The target is the archaeal DNA-directed RNA polymerase subunit Rpo5.

Target sequence: MAEEAKKVDVLKHFLVPQHQILTKEEAQKLLETYNISPLQLPVILATDPVVKTIGAKPGDIIKITRKGKLGQTFYYRRVV

Starting minibinder: QNPGFALFFSKNPEKAIFLMIEPEPGFGKYRVRVSKRLFNYFVRILKDLGAEIISVKEEGDLYIINIKVKSPYVMSKIIDRAIEMIEEVAAQ

Folding the sequences together gives this model.
Amino acid sequence: MAEEAKKVDVLKHFLVPQHQILTKEEAQKLLETYNISPLQLPVILATDPVVKTIGAKPGDIIKITRKGKLGQTFYYRRVV
Amino acid sequence: QNPGFALFFSKNPEKAIFLMIEPEPGFGKYRVRVSKRLFNYFVRILKDLGAEIISVKEEGDLYIINIKVKSPYVMSKIIDRAIEMIEEVAAQ
Repeated sequence: MAEEAKKVDVLKHFLVPQHQILTKEEAQKLLETYNISPLQLPVILATDPVVKTIGAKPGDIIKITRKGKLGQTFYYRRVV
Repeated sequence: QNPGFALFFSKNPEKAIFLMIEPEPGFGKYRVRVSKRLFNYFVRILKDLGAEIISVKEEGDLYIINIKVKSPYVMSKIIDRAIEMIEEVAAQ
């Protein structure tokens, strides 16, 4: 149970960036913008603790947004 | 305007931190725009992880680096290391 509580605490910790599963429309628009296939996207493992917690499945594209003292960042990864 | 696959901005002009990584058509090809402050750190990450540096061009306050990586797994590791690097630089 300590590992489960720690996992939940990690997600709520200010250092854990927001992970959003893209809708089908959002994913399509991203791929069209860069003229790429999903296979060219950087990846995140389905076994990643945050991926498991948000219920993302292989093939999903995740937008990761980090807010910090220097500003805001975001990036995309495909679950594998 | 699309921000790319990995964007790091600073709103503090004294820190001048910028890194943008965008995919290009073609397998494993990416274009990087990186501030001069981060350049040497980022190039070291590229070399440590086996990225091929195709070209480097200075454009204003940024370096433009075209790279090719063997797989999206390598790019994911590059992004992870870049996040760590930027946080370390920001703590200075």

All structures here are computed, and every verdict on binding is a prediction drawn from their interfaces, not a measurement.

## Trial 1

What do F5K, K11R and G26E do to the starting binder?

Prediction: A much stronger binder is expected, and it becomes the template, the design on which further mutations are made. The binder's first strand slides along the target's strand. Binder Leu7 takes over Phe5's backbone hydrogen bond with target Tyr76 and its packing on Leu41, while binder Phe9 pairs with target Phe74. Arg11 pairs with target Gln72, where Lys11 paired with Leu70. In the binder's loops, Lys5 makes a backbone bond to target Tyr34, and Glu26 only grazes target Gln40. The new strand register may explain the gain, though no single mutation can be credited.

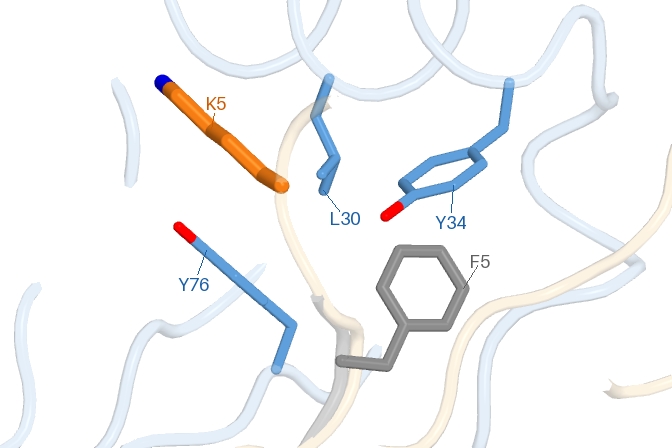
F5K near target Leu30, Tyr34 and Tyr76, with the old binder laid onto the new pose; the old side chain is gray, the new one orange and target residues blue. The close-ups each come from a single predicted structure, whose polar contacts are dashed; the text goes by what most predictions agree on, which may be fewer bonds.

## Trial 2

How does the template respond to A6T and D80N?

Prediction: The variant is expected to bind more weakly. Loop residue Thr6 packs on target Phe74 and makes a backbone bond to Tyr34, both of which Ala6 hardly reached. On the binder's second helix, however, neutral Asn80 turns a salt bridge with target Arg77 into an ordinary hydrogen bond. Binder Glu22 also loses target Tyr34, and these losses plausibly outweigh the gains.

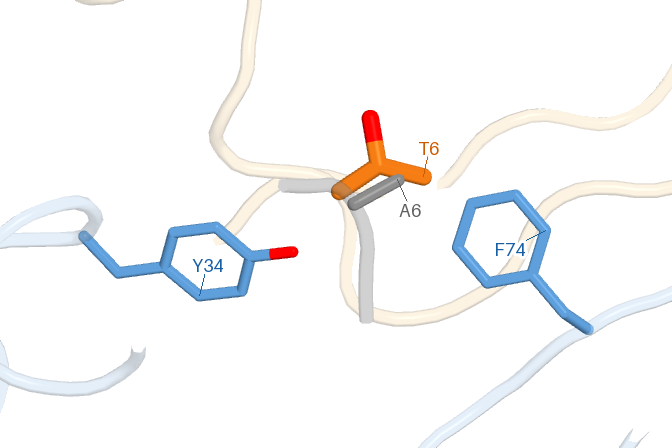
A6T beside target Tyr34 and Phe74.

## Trial 3

What follows from K5H and A6P in the binder's opening loop?

Prediction: This pair is expected to give a stronger binder and is carried forward. His5 keeps the backbone bond to target Tyr34, adds packing on Leu30 and Tyr76, and hydrogen-bonds to Tyr76. Pro6 rests on target Phe74. The two rings probably fit this largely nonpolar patch well enough to offset binder Leu7's lost contact with target Leu41.

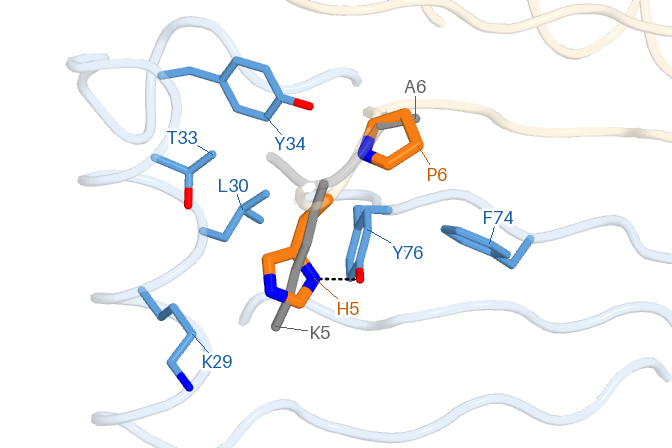
K5H and A6P among target Leu30, Tyr34, Phe74 and Tyr76.

## Trial 4

How do L7I, N12Q and P23Y fare together?

Prediction: Expect a much weaker binder. Ile7 keeps its strand pairing and adds packing on target Tyr34, but Gln12 largely lets go of target Leu70 and Gly71. On the second strand, Tyr23 extends beyond Pro23's partners, target Tyr34 and Ile36, to Gln40. Its bulk may disturb the site, since binder Glu22 loses target Tyr34 and binder His5 loses its bond to target Tyr76.

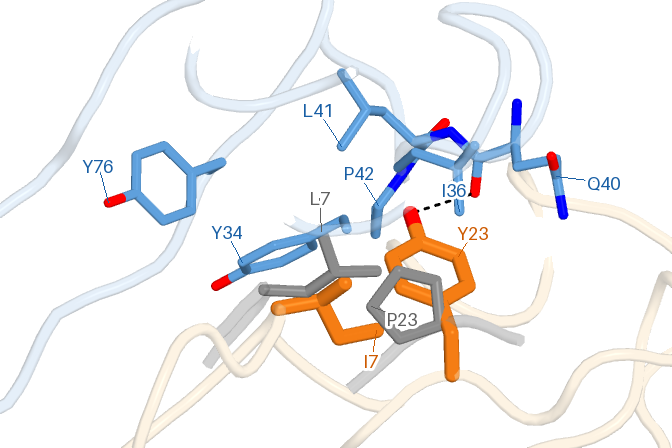
L7I and P23Y with target Tyr34, Ile36, Gln40 and Pro42.

## Trial 5

What happens with P23F and P72Y?

Prediction: Binding is expected to be far weaker. Phe23 adds contacts with target Gln40 and Leu41, and Tyr72 in the second helix packs on target Gln40, which Pro72 only brushed. Yet binder Glu22 and His5 lose the same bonds as in trial 4. The repetition suggests that an aromatic ring fits position 23 poorly, although Tyr72 could share the blame.

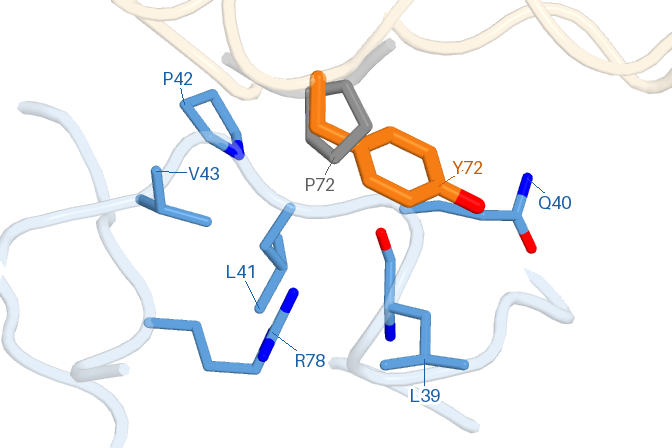
P72Y near target Leu39, Gln40, Leu41, Pro42 and Val43.

## Trial 6

What is the effect of N12L and M75R?

Prediction: The result is expected to be a much weaker binder, and it cannot be placed on the target with confidence. In the template, Asn12 lies against target Leu70 and Gly71, and helix residue Met75 packs on target Pro42. Putting a charge against that nonpolar ring could be costly, but there are no reliable new contacts to test the idea.

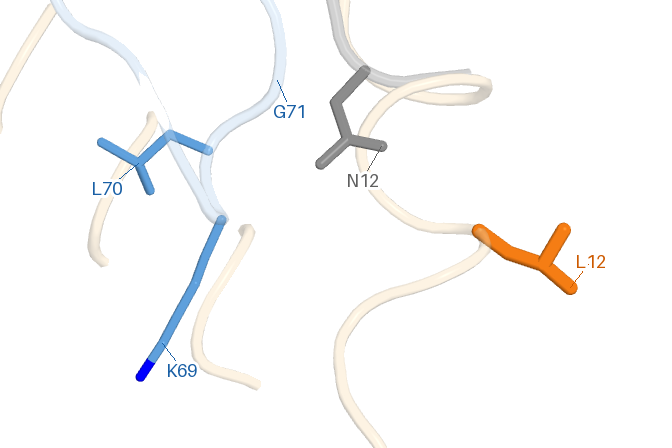
N12L near target Lys69, Leu70 and Gly71, with the variant laid onto the earlier design's pose.

## Trial 7

What comes of replacing two glutamates, with E22V and E87L?

Prediction: A weaker binder is expected. Val22 still packs on target Tyr34 but cannot hydrogen-bond to it as Glu22 did. In the second helix, Glu87 formed a salt bridge with target Arg66 and packed on Leu70, whereas Leu87 scarcely meets either. The nonpolar side chains seem to give up polar bonds for nothing in return.

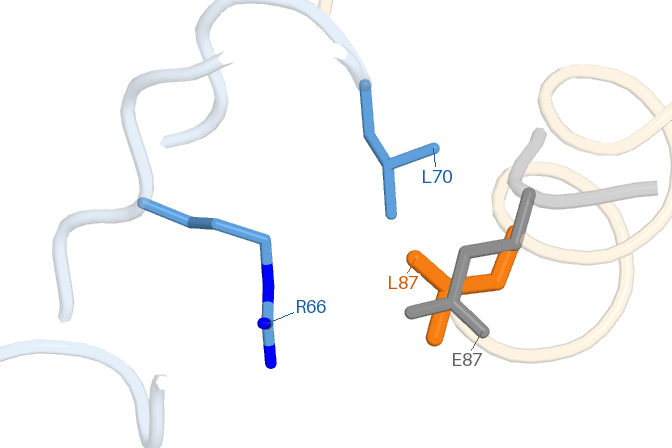
E87L opposite target Arg66 and Leu70.

## Trial 8

Where do F9I and F27S leave the binder?

Prediction: They are expected to weaken it. Ile9 preserves backbone pairing and packing with target Phe74 but loses Phe9's contact with Gln72. Loop residue Ser27 still touches target Gln40. Both replacements are smaller, so they may simply cover less of the target.

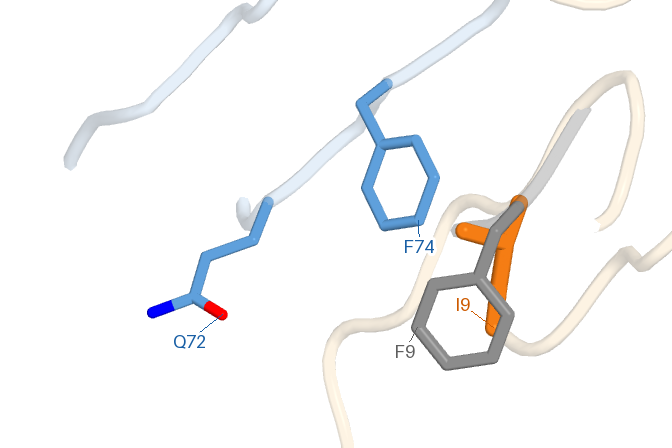
F9I beside target Gln72 and Phe74.

## Trial 9

How do D80E and I83L in the second helix compare with the template?

Prediction: This design is expected to be the weaker binder. Glu80 retains the salt bridge with target Arg77, and Leu83 keeps target Tyr75 while also reaching Arg66. These contacts do not explain the decline, though the longer glutamate may be harder to hold in place.

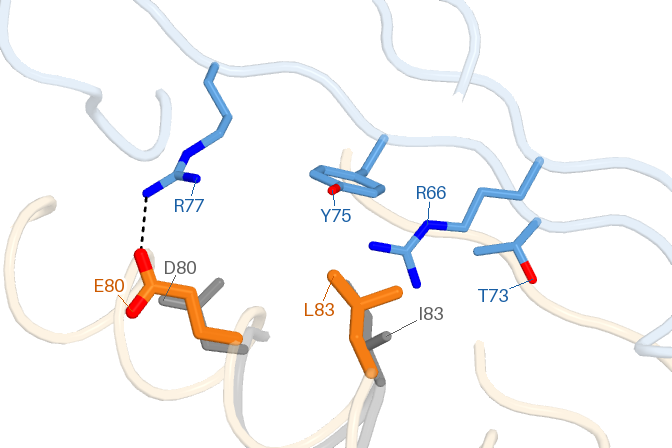
I83L and D80E facing target Arg66, Thr73, Tyr75 and Arg77.

## Trial 10

What do S10T and E87F bring?

Prediction: The expectation is a weaker binder. Thr10, on the first strand, keeps Ser10's hydrogen bond and packing with target Thr73 and adds a bond to Gln72's backbone. Phe87 packs on target Arg66 and Leu70 but forfeits the salt bridge, as Leu87 did, which suggests that the charge matters. Binder His5 also loses its bond to target Tyr76, and binder Ile79 leaves target Tyr75.

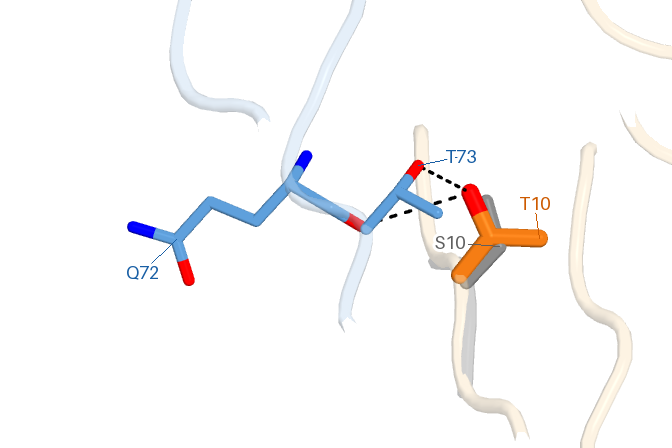
S10T next to target Gln72 and Thr73.

## Trial 11

What is the outcome of E24T with S76D?

Prediction: The variant is expected to bind far more weakly, and no dependable pose emerges. In the template, loop residue Glu24 bonds through its backbone to target Gln40, and helix residue Ser76 hydrogen-bonds to the backbone of target Val43. Aspartate is larger, charged and normally unable to donate a hydrogen bond, so it may not fit so close to the target's main chain.

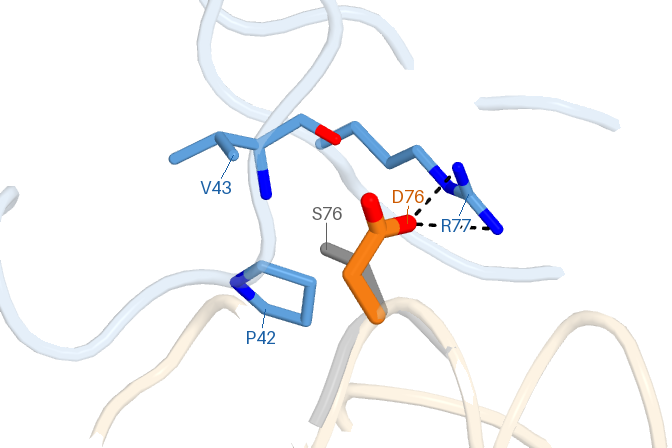
S76D near target Pro42, Val43 and Arg77.

## Trial 12

What changes with two tyrosines, F9Y and E24Y?

Prediction: A stronger binder is expected, and it becomes the template. Like Phe9, Tyr9 packs on target Gln72 and Phe74 and pairs with Phe74's backbone. Tyr24 keeps the backbone bond to target Gln40. With the contacts unchanged, the source of the gain is unclear.

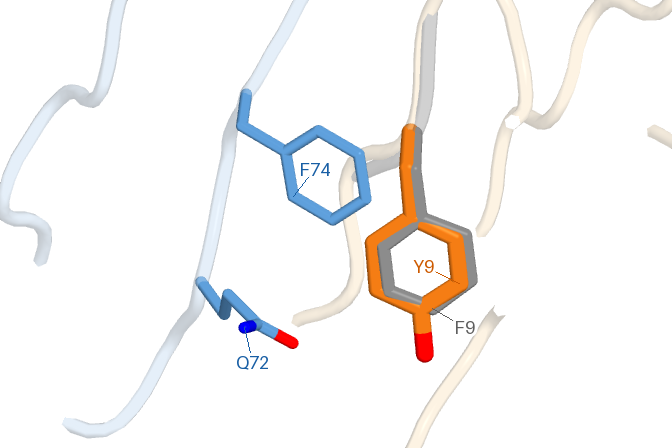
F9Y against target Gln72 and Phe74.

## Trial 13

How does the binder take P6G and S10Y?

Prediction: It is expected to bind more weakly. Gly6 exchanges packing on target Phe74 for a backbone bond to Tyr34, while binder His5 loses its bonds to target Tyr34 and Tyr76. Tyr10 abandons target Thr73, packs on Leu70 and Gly71, and bonds to Leu70's backbone. The ring may be too large to take serine's place at Thr73.

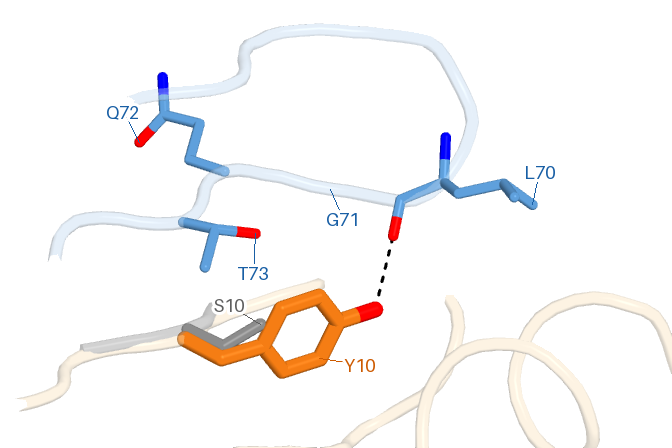
S10Y with target Leu70, Gly71, Gln72 and Thr73.

## Trial 14

What results from P6I and E26M?

Prediction: The pair is expected to yield a much weaker binder. Ile6 packs on target Phe74 as proline did, and Met26, like Glu26, makes only glancing contact with target Gln40. Binder Tyr9 loses target Gln72 and binder Ile83 loses target Arg66, but other contacts appear, so the size of the drop is unexplained.

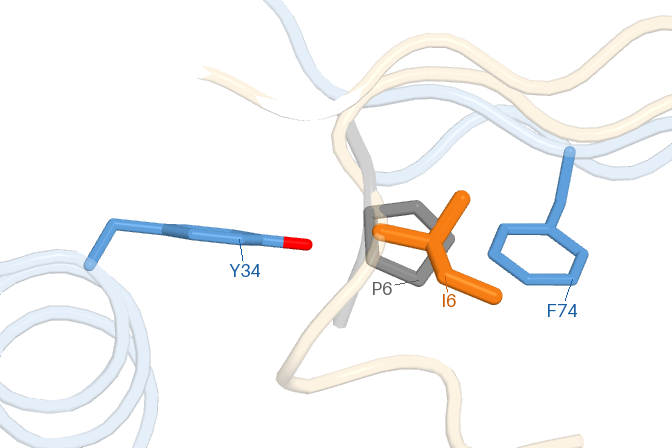
P6I near target Tyr34 and Phe74.

## Trial 15

How does S10Y perform alongside A16G and I64V?

Prediction: Far weaker binding is expected. Tyr10 again trades target Thr73 for Leu70 and Gly71, and binder Tyr9 and Ile83 lose target Gln72 and Arg66, respectively. Binder positions 16 and 64 lie in strands and make no consistent target contact before or after. Shrinking them might loosen the binder's own fold.

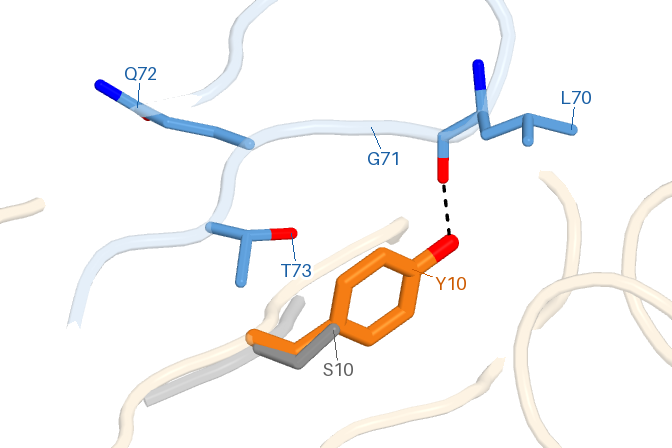
S10Y by target Leu70, Gly71, Gln72 and Thr73.

## Trial 16

What about H5K, P6G and S10Y together?

Prediction: This combination is expected to be a weaker binder. Lys5 packs on target Phe74 but lacks histidine's bonds to Tyr34 and Tyr76. Gly6 leaves target Phe74 and bonds to Tyr34. Tyr10 now stays against target Thr73, though without serine's hydrogen bond. That bond is missing in every Tyr10 variant, making its loss a plausible contributor.

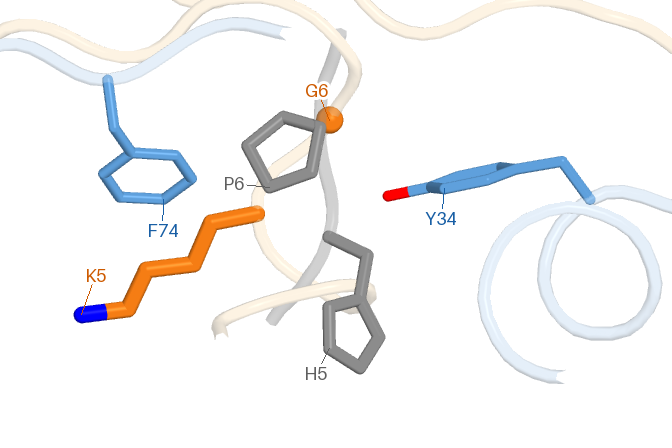
H5K and P6G near target Tyr34 and Phe74, with the old binder laid onto the new pose.

## Trial 17

What does P6G do when paired with Y30W?

Prediction: The design is expected to be a stronger binder, and both mutations are kept. Gly6 again gives up target Phe74 for a backbone bond to Tyr34. Binder His5 trades its hydrogen bonds for packing on target Phe74, and binder Pro3 moves to target Thr33 and Tyr34. On the third strand, Trp30 replaces a hydrogen bond to target Gln40's backbone with packing on Pro42, a good partner for a broad aromatic ring. The result suggests that Tyr10 was the liability in trials 13 and 16, though it does not separate Gly6's contribution from Trp30's.

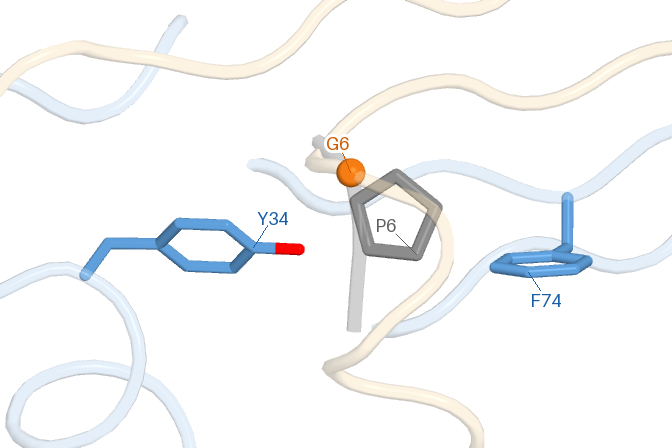
P6G beside target Tyr34 and Phe74.

## Trial 18

What do L7F and P25E do to this template?

Prediction: They are expected to make a much weaker binder. Phe7 keeps leucine's backbone pairing and its packing on target Leu30, Tyr34 and Leu41, and also reaches Ile36 and Tyr76. Loop residue Glu25 loses Pro25's packing on target Asn35 and its backbone bond to Gln40. Crowding at position 7, a released loop, or both could be responsible.

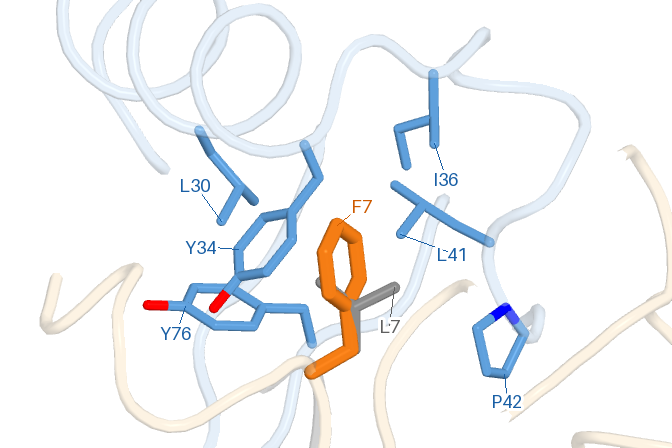
L7F among target Leu30, Tyr34, Ile36, Leu41, Pro42 and Tyr76.

## What the target wants

The best design is that of trial 17, which carries F5H, A6G, F9Y, K11R, E24Y, G26E and Y30W relative to the start. It has a confidently modelled interface and is expected to be a much stronger binder than the starting design.

Final sequence: QNPGHGLFYSRNPEKAIFLMIEPYPEFGKWRVRVSKRLFNYFVRILKDLGAEIISVKEEGDLYIINIKVKSPYVMSKIIDRAIEMIEEVAAQ

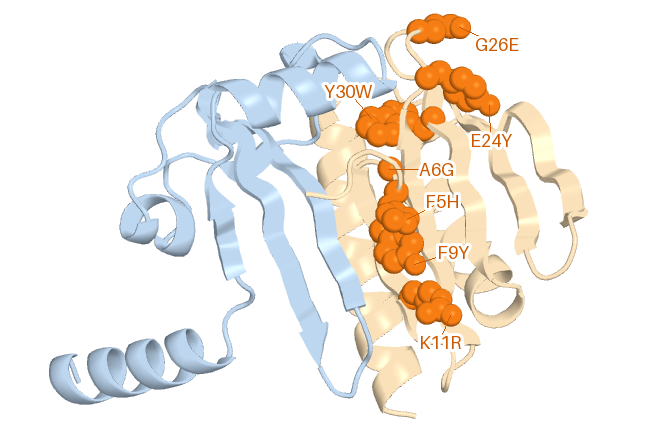
The final complex, with the target pale blue, the binder pale orange and side chains that differ from the start shown as orange spheres.

Because mutations came in groups, preferences at single positions are inferences. The predictions favor a binder strand whose positions 7, 9 and 11 pair with target Tyr76, Phe74 and Gln72. Along it they favor leucine at 7 against target Leu30, Tyr34 and Leu41, an aromatic ring at 9 on target Phe74, a small serine at 10 bonded to target Thr73, and asparagine at 12 by target Leu70. In the preceding loop, histidine at 5 works with either proline or glycine at 6.

Around target Tyr34 to Pro42, the predictions favor binder Glu22, compact prolines at 23 and 25, and nonpolar packing on Pro42 from Trp30, Met75 and Ile79. On the second helix they favor Ser76 at the backbone of target Val43, Ile83 on target Tyr75, and the acidic Asp80 and Glu87 opposite target Arg77 and Arg66.

They disfavor designs with aromatic rings at binder positions 7, 10 or 23, charges at 75 or 76, or neutral replacements for either salt-bridging residue. Extra contacts alone are a poor guide, since several variants that touch more of the target are predicted to bind more weakly.